# Tuning an antibody around a glutamate on a PadR domain

One glutamate, on a loop of the target, is held by four antibody residues at once. A histidine hydrogen-bonds to it, a tyrosine and a valine press against it, and an asparagine reaches its backbone. The target is a transcription regulator PadR N-terminal domain-containing protein from Bacteroidota, and the binder is an antibody Fv. All structures and binding effects here come from computation, not experiment.

Target sequence: MSEYSLGSLEETILVIVLMKEESYGVEIAKVYENHVKQSISLPAIHIVLKRLEKKGLVKSSFGEPTPERGGKRKKYYQGTPAGYRIAQELQQRRSEMWSLVPKTSLQYGLI

Starting antibody: VH: EVQLVESGGGLVQPGGSLRLSCAASGFSILERYIHWVRQAPGKGLEWVAATNPDIGVTTYADSVKGRFTISADTSKNTAYLQMNSLRAEDTAVYYCARVGVGGDNAFAYWGQGTLVTVSS VL: DIQMTQSPSSLSASVGDRVTITCRASQSVLDRLAWYQQKPGKAPKLLIYSATDLQSGVPSRFSGSRSGTDFTLTISSLQPEDFATYYCQQNDSGYTFGQGTKVEIK

Co-folded model of the target and the binder:
Amino acid sequence: MSEYSLGSLEETILVIVLMKEESYGVEIAKVYENHVKQSISLPAIHIVLKRLEKKGLVKSSFGEPTPERGGKRKKYYQGTPAGYRIAQELQQRRSEMWSLVPKTSLQYGLI
Amino acid sequence: EVQLVESGGGLVQPGGSLRLSCAASGFSILERYIHWVRQAPGKGLEWVAATNPDIGVTTYADSVKGRFTISADTSKNTAYLQMNSLRAEDTAVYYCARVGVGGDNAFAYWGQGTLVTVSS
Amino acid sequence: DIQMTQSPSSLSASVGDRVTITCRASQSVLDRLAWYQQKPGKAPKLLIYSATDLQSGVPSRFSGSRSGTDFTLTISSLQPEDFATYYCQQNDSGYTFGQGTKVEIK
Repeated sequence: MSEYSLGSLEETILVIVLMKEESYGVEIAKVYENHVKQSISLPAIHIVLKRLEKKGLVKSSFGEPTPERGGKRKKYYQGTPAGYRIAQELQQRRSEMWSLVPKTSLQYGLI
Repeated sequence: EVQLVESGGGLVQPGGSLRLSCAASGFSILERYIHWVRQAPGKGLEWVAATNPDIGVTTYADSVKGRFTISADTSKNTAYLQMNSLRAEDTAVYYCARVGVGGDNAFAYWGQGTLVTVSS
Repeated sequence: DIQMTQSPSSLSASVGDRVTITCRASQSVLDRLAWYQQKPGKAPKLLIYSATDLQSGVPSRFSGSRSGTDFTLTISSLQPEDFATYYCQQNDSGYTFGQGTKVEIK
């Protein structure tokens, strides 16, 4: 049951992975902080990415070694077909639910 | 060795149609997005469209949305750019391109380009 | 939309000169900035990615730097093969190229 649902953080990180053709943990943390306006740790990012990969929603690969990184490879993530489909479904569901919120209530307390 | 080869450019009248091909080798087009980037004569570079046939994503620049359709044939490892309702401002060399692995989404691989000329 | 403003539009330089080209983004693009070199009749060639990282096979005389939304490509000692047009490109939100800088022989 729980493997068919995403927590709020999992959904957010999945969407961030889908924004780019490929991404890595430090970059994902920067994108998260820039858009969500909250800090997030690299360990939390990696835990979420591992869970998403186990669920088949993202996949990983290693990049080229570079002298700047002492020859170490970065681990990169890409969305999968399932990851993209599930993210779209969740967004559509949220949008449909939001459309039922009465708009007139937003101006009621401002006067 | 990653290679991209464009074909299908030529002379076409305004309002006409043309289909460009980008044949890929050294990787599967299921693994990476294929991008189209164009350059009008004497002008700069403009991103046009991208597809990833594995996830079914297609994206377009506003300047071509509704007129151009990007697609792929995975059995031929080839992406296509169908250009309809062509205008003089679509005259350009069209490149296909691919991101380098670990290259932070920069275009490490480019084809040689194919020229499309739209004139009456 | 993110706009990339490149300067200068062109410059003249001699072999051995230090050349600096700047690119300014209209909003933050983090480090997601690339530099390309293009010679007449050829496809662009990637030089720098992630603002500062040198692409494999590119000579070490090329370097990139970032200060906020200002990005710089530097050629420390210009060589005859470096006379070309240079483009910056952001890839943080879509793909937007600068208008180019033509480096010509003086």

Numbering is sequential along each chain. Every candidate is made from, and compared with, the best design so far, called the baseline.

## 1. Heavy Ile55Gln and Val101Leu

Heavy Ile55, in CDR-H2, rests on target Thr80, Pro81 and Tyr84, while heavy Val101, in CDR-H3, grazes target Glu22 and Phe62 through Glu64. Predicted affinity decreases sharply, and no reliable pose emerges. Polar glutamine may suit the proline and tyrosine rings poorly, though the two mutations are not separated.

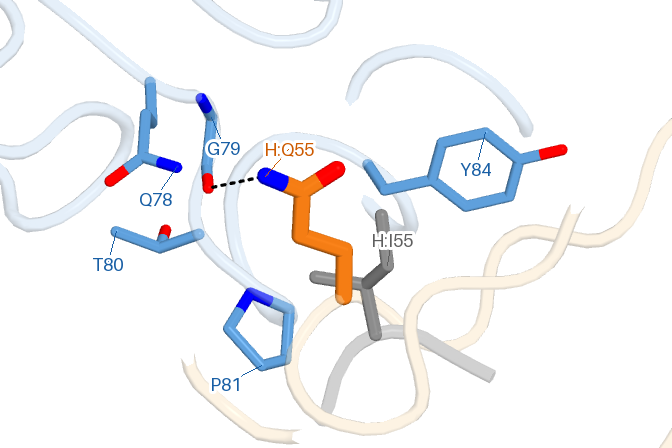
Heavy Ile55Gln near target Thr80, Pro81 and Tyr84, with the old side chain gray, the new one orange and target residues blue. Only one of the repeated predictions is pictured each time, with dashes for its possible hydrogen bonds; some don't hold up in repeat predictions, and the text doesn't count them.

## 2. Heavy Glu31Ser and light Arg32Glu

Heavy Glu31 makes a backbone hydrogen bond to target Gln78. Light Arg32, in CDR-L1, lies against target Lys20 and forms a salt bridge with Glu27. This candidate is a far poorer predicted binder, with no dependable placement. Reversing the charge could repel target Glu27, but it could also attract Lys20, so charge alone is a doubtful explanation.

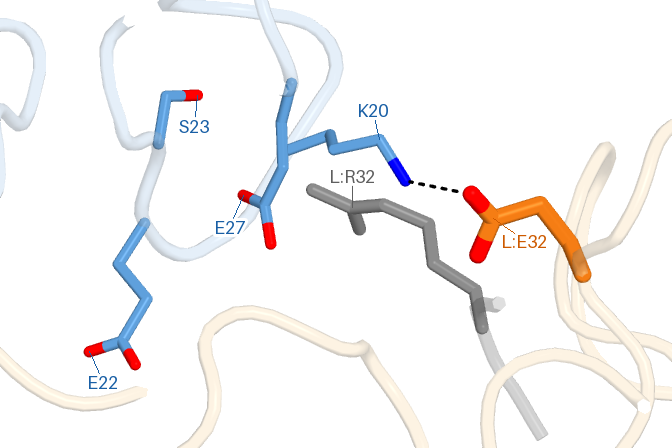
Light Arg32Glu beside target Lys20 and Glu27.

## 3. Heavy Ile55Gln and Val57Thr

Both original CDR-H2 side chains lean on target Tyr84, and heavy Ile55 also covers target Thr80 and Pro81. The pair is predicted to destabilize the complex severely, leaving its geometry uncertain. A second setback involving this glutamine suggests that the patch prefers nonpolar partners.

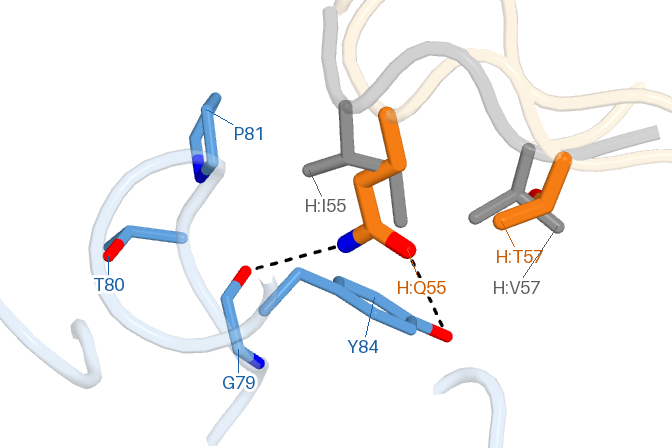
Heavy Ile55Gln and Val57Thr near target Pro81 and Tyr84.

## 4. Heavy Val101Ala and light Tyr49Asn

Heavy Val101 only skims the target, and light Tyr49, in the framework, has no lasting contact. The prediction is essentially unchanged, so the baseline stays. The pose shifts: the alanine meets target Tyr76, and heavy Asp104 no longer sits near the like charge of target Glu27, with no net benefit.

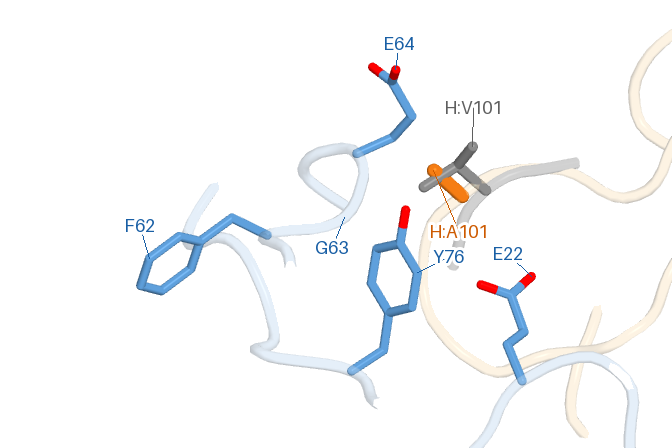
Heavy Val101Ala among target Glu22, Glu64 and Tyr76.

## 5. Light Asp31Ser and Arg32Asp

Light Asp31 and Arg32 form salt bridges with target Lys30 and Glu27, respectively. The candidate comes out level in the prediction and is set aside. The serine makes no steady contact, and light Asp92 loses its backbone hydrogen bond to target Lys20. The new aspartate, although close to target Glu27, pairs with Lys20, which may compensate.

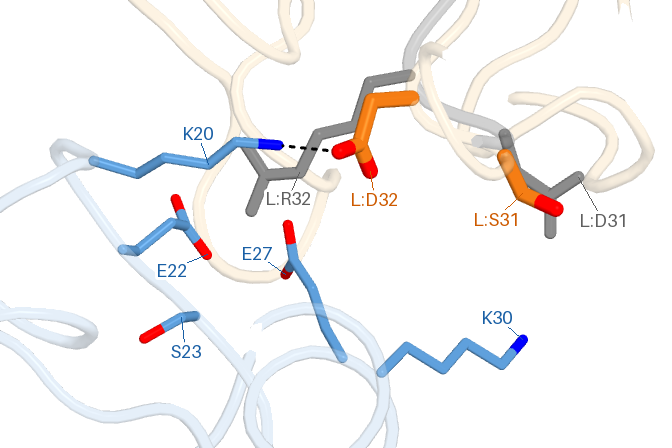
Light Asp31Ser and Arg32Asp with target Lys20, Glu27 and Lys30.

## 6. Heavy Tyr33Asn and Gly102Asp

Heavy Tyr33, in CDR-H1, holds the central glutamate, target Glu21, through packing and a backbone hydrogen bond. Heavy Gly102 makes backbone hydrogen bonds to target Glu22 and Tyr76. Predicted affinity decreases steeply, without a trustworthy pose. Losing the ring could be responsible, as could adding an acid beside target Glu22.

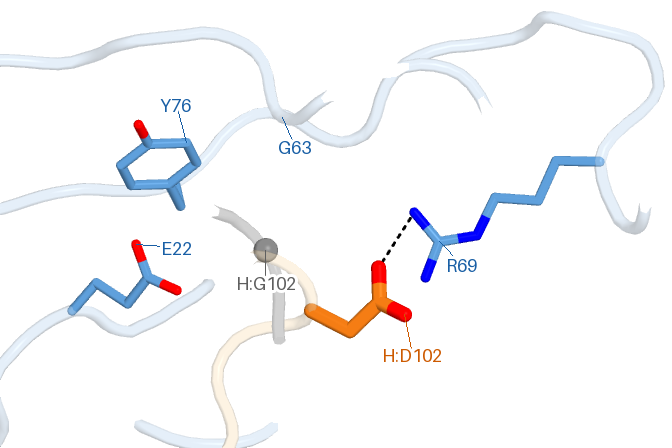
Heavy Gly102Asp near target Glu22, Arg69 and Tyr76.

## 7. Heavy Tyr33Val and light Leu30Tyr

Heavy Tyr33 lies against target Glu21, while light Leu30 brushes target Lys30 and Val31. This pair comes out far behind in the prediction and cannot be placed reliably. Valine may be too small to replace the ring, although the bulkier light chain residue could also contribute.

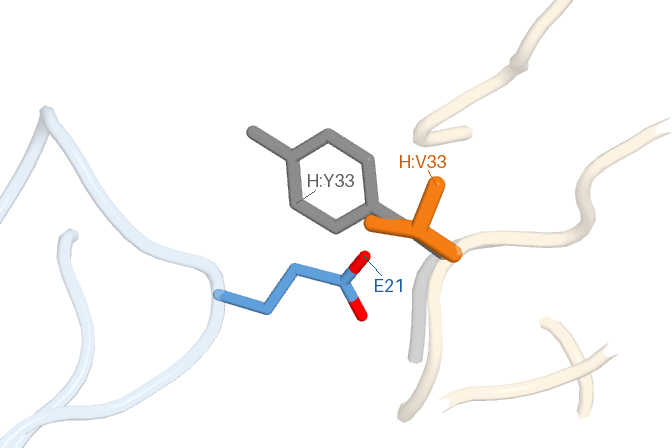
Heavy Tyr33Val beside target Glu21.

## 8. Heavy Ile55Val and Val101Met

Heavy Ile55 covers the target patch around Pro81, and heavy Val101 makes only glancing contact. Predicted affinity holds steady, and neither mutation is kept. The new valine retains all three of isoleucine's partners, while methionine remains loosely engaged. Nonpolar character seems to matter more than exact size at heavy position 55.

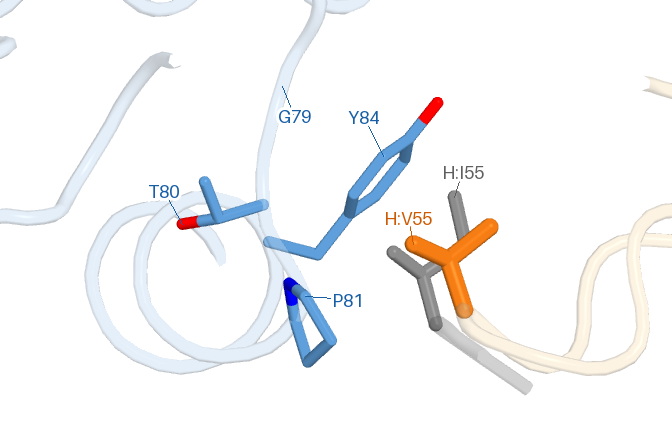
Heavy Ile55Val against target Thr80, Pro81 and Tyr84.

## 9. Heavy Arg32Leu and light Arg32Tyr

Each arginine forms a salt bridge, the heavy one with target Glu22 and the light one with target Glu27. The result is a much poorer predicted binder with an unresolved pose. Removing two positive charges plausibly weakens attraction to this acidic surface.

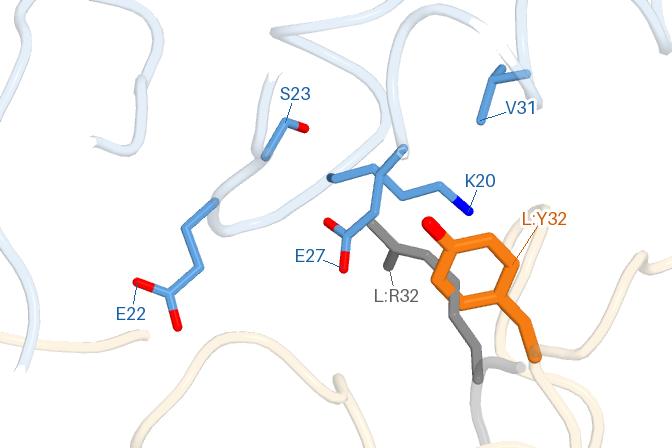
Light Arg32Tyr near target Lys20, Glu22 and Glu27.

## 10. Light Leu30Val

Light Leu30, in CDR-L1, just reaches target Lys30 and Val31. Shortening it makes no appreciable difference to the prediction, so leucine stays. Valine settles against target Lys30, apparently trading one modest nonpolar contact for another.

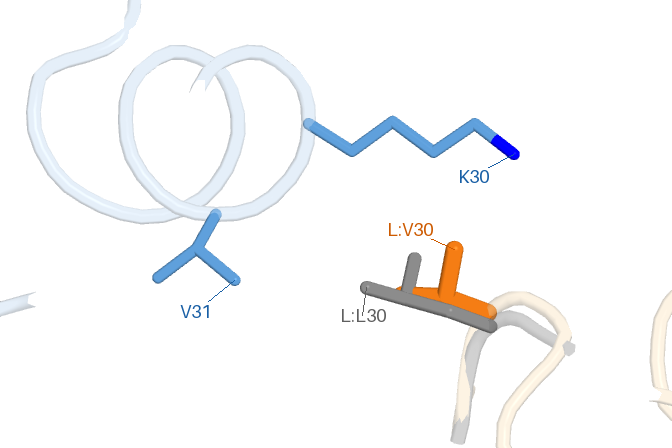
Light Leu30Val beside target Lys30 and Val31.

## 11. Heavy Asp54Phe and Gly103Tyr

Heavy Asp54 touches target Pro81, and heavy Gly103 makes a backbone hydrogen bond to target Glu22. The candidate ties with the baseline in the prediction and is not adopted. Phenylalanine keeps the proline contact, while tyrosine exchanges the hydrogen bond for packing against target Glu64, perhaps an even trade.

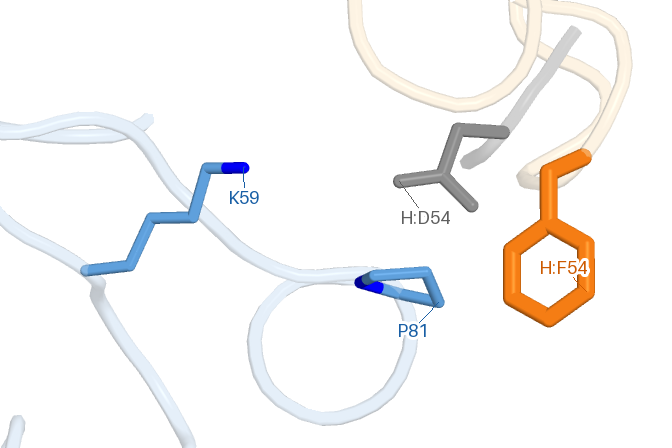
Heavy Asp54Phe near target Lys59 and Pro81.

## 12. Heavy Leu30Tyr

Heavy Leu30, in CDR-H1, has only marginal contact with target Lys59. The mutation is predicted to destabilize the complex. Tyrosine finds no consistent partner, and the contacts do not explain the loss.

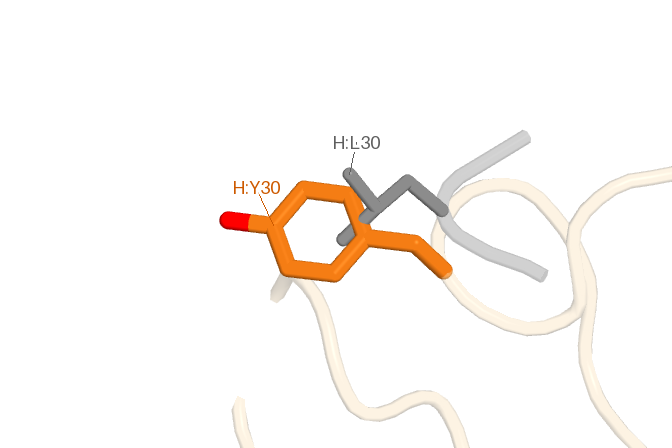
Heavy Leu30Tyr, with no target residue close enough to draw.

## 13. Heavy Arg32Tyr and Asn105Tyr

Heavy Arg32 pairs with target Glu22, and heavy Asn105, in CDR-H3, hydrogen-bonds to the backbone of target Glu21 and Glu22. Predicted affinity decreases greatly, and the pose is uncertain. Tyrosine probably cannot reproduce the small amide's fit, though the missing arginine may matter too.

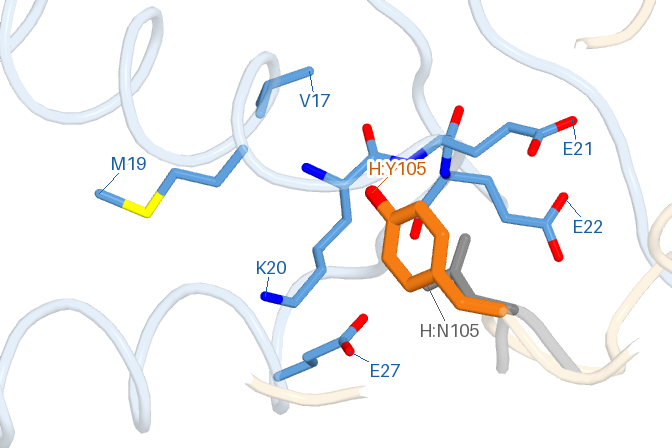
Heavy Asn105Tyr laid onto the earlier design's pose, near target Lys20, Glu21 and Glu22.

## 14. Heavy Arg32Asn and light Asp92Leu

Heavy Arg32 bridges to target Glu22, while light Asp92, in CDR-L3, makes a backbone hydrogen bond to target Lys20. The candidate comes out behind in the prediction, with no convincing pose. All three replacements of this arginine accompany losses, suggesting that its charge helps, but none is tested alone.

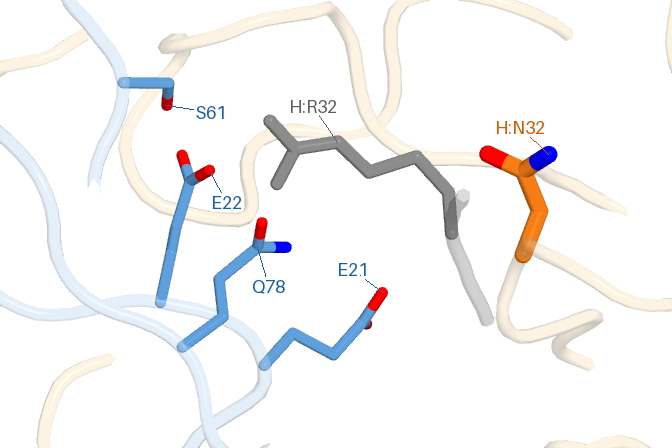
Heavy Arg32Asn near target Glu21, Glu22 and Gln78.

## 15. Heavy Val101Leu and Asp104Gly

Heavy Val101 grazes the target, and heavy Asp104 sits near another acid, target Glu27. Together the mutations are predicted to stabilize the complex, and both enter the baseline.

The glycine makes a backbone hydrogen bond to target Glu22, while leucine touches the target only lightly. Heavy Gly102 gains a backbone hydrogen bond to target Tyr24, and light Arg32 no longer crowds the like charge of target Lys20. Two contacts disappear: heavy Asp54 with target Pro81, and the hydrogen bond from light Asp92 to target Lys20. Relief of charge repulsion is a plausible reason for the gain, although neither mutation is isolated.

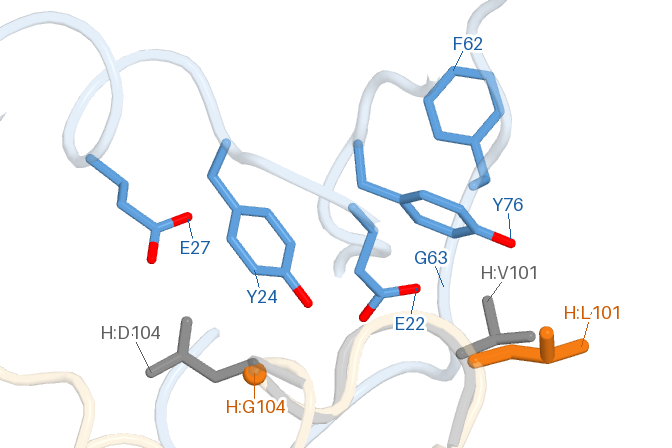
Heavy Val101Leu and Asp104Gly among target Glu22, Tyr24, Glu27 and Tyr76.

## 16. Heavy Tyr33Trp

Heavy Tyr33 still packs against target Glu21 and makes a backbone hydrogen bond to it. Predicted affinity is about the same, so tyrosine remains. Tryptophan preserves the packing without the bond. Alongside the asparagine and valine candidates, this suggests that a broad aromatic face is what counts.

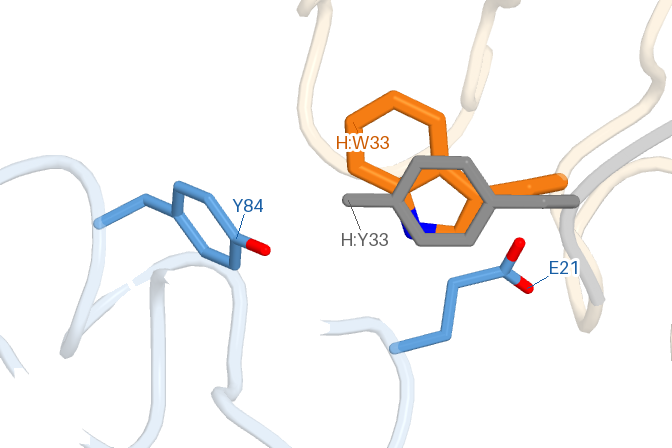
Heavy Tyr33Trp with target Glu21 and Tyr84.

## 17. Light Asp92Tyr

In the current baseline, light Asp92 scarcely reaches target Lys20. The candidate is a better predicted binder and becomes the baseline.

Tyrosine hydrogen-bonds to target Asn34 and His35 and rests against the histidine. Light Gly94 gains a backbone hydrogen bond to target Lys20, while heavy Arg32 and Gly102 lose hydrogen bonds to target Tyr76 and Tyr24, respectively. The long ring with its polar tip likely helps by reaching a helix that aspartate does not.

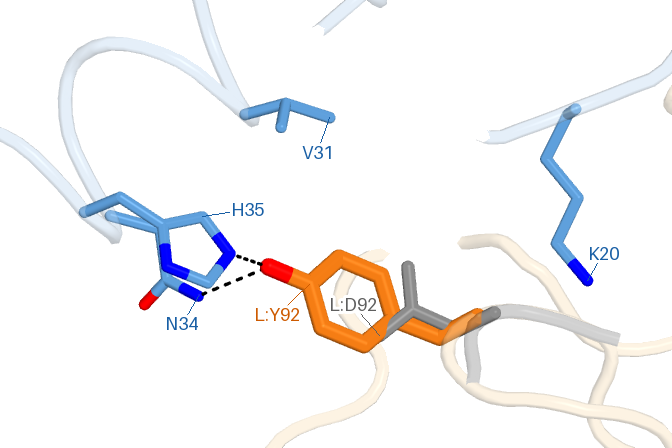
Light Asp92Tyr near target Lys20, Asn34 and His35.

## The final design

Candidate 17 is the overall best, carrying heavy Val101Leu, heavy Asp104Gly and light Asp92Tyr. It comes out far ahead of the start in the prediction, and its interface is modelled with moderate confidence.

Final antibody: VH: EVQLVESGGGLVQPGGSLRLSCAASGFSILERYIHWVRQAPGKGLEWVAATNPDIGVTTYADSVKGRFTISADTSKNTAYLQMNSLRAEDTAVYYCARVGLGGGNAFAYWGQGTLVTVSS VL: DIQMTQSPSSLSASVGDRVTITCRASQSVLDRLAWYQQKPGKAPKLLIYSATDLQSGVPSRFSGSRSGTDFTLTISSLQPEDFATYYCQQNYSGYTFGQGTKVEIK

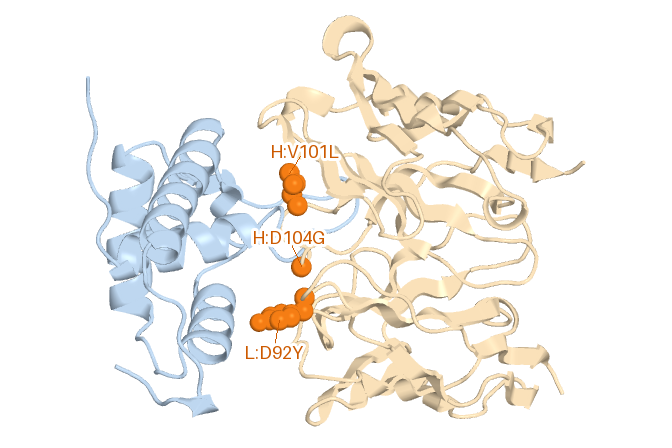
The final complex, with the target pale blue, the antibody pale orange and the mutated side chains as orange spheres.

## What this target wants

The predictions favor a close grip on the target loop from Lys20 to Glu22: an aromatic ring at heavy 33, hydrogen bonds from heavy His35 and Asn105, packing from heavy Val99, and backbone bonds from the CDR-H3 glycines. Nearby, target Glu64 meets heavy Arg98, Leu101 and Tyr109 in the final model.

Around that core, they favor nonpolar side chains at heavy 55 and 57 against target Pro81 and Tyr84, and tyrosine at light 92 against target Asn34 and His35. Light Asp31 and Arg32 supply salt bridges, though another charge pairing is tolerated.

The warnings come mostly from paired mutations, so they are tentative. The predictions discourage polar residues on the nonpolar patch, small ones at heavy 33, acids at heavy 102 or 104, tyrosine at heavy 30 or 105, and loss of heavy Arg32.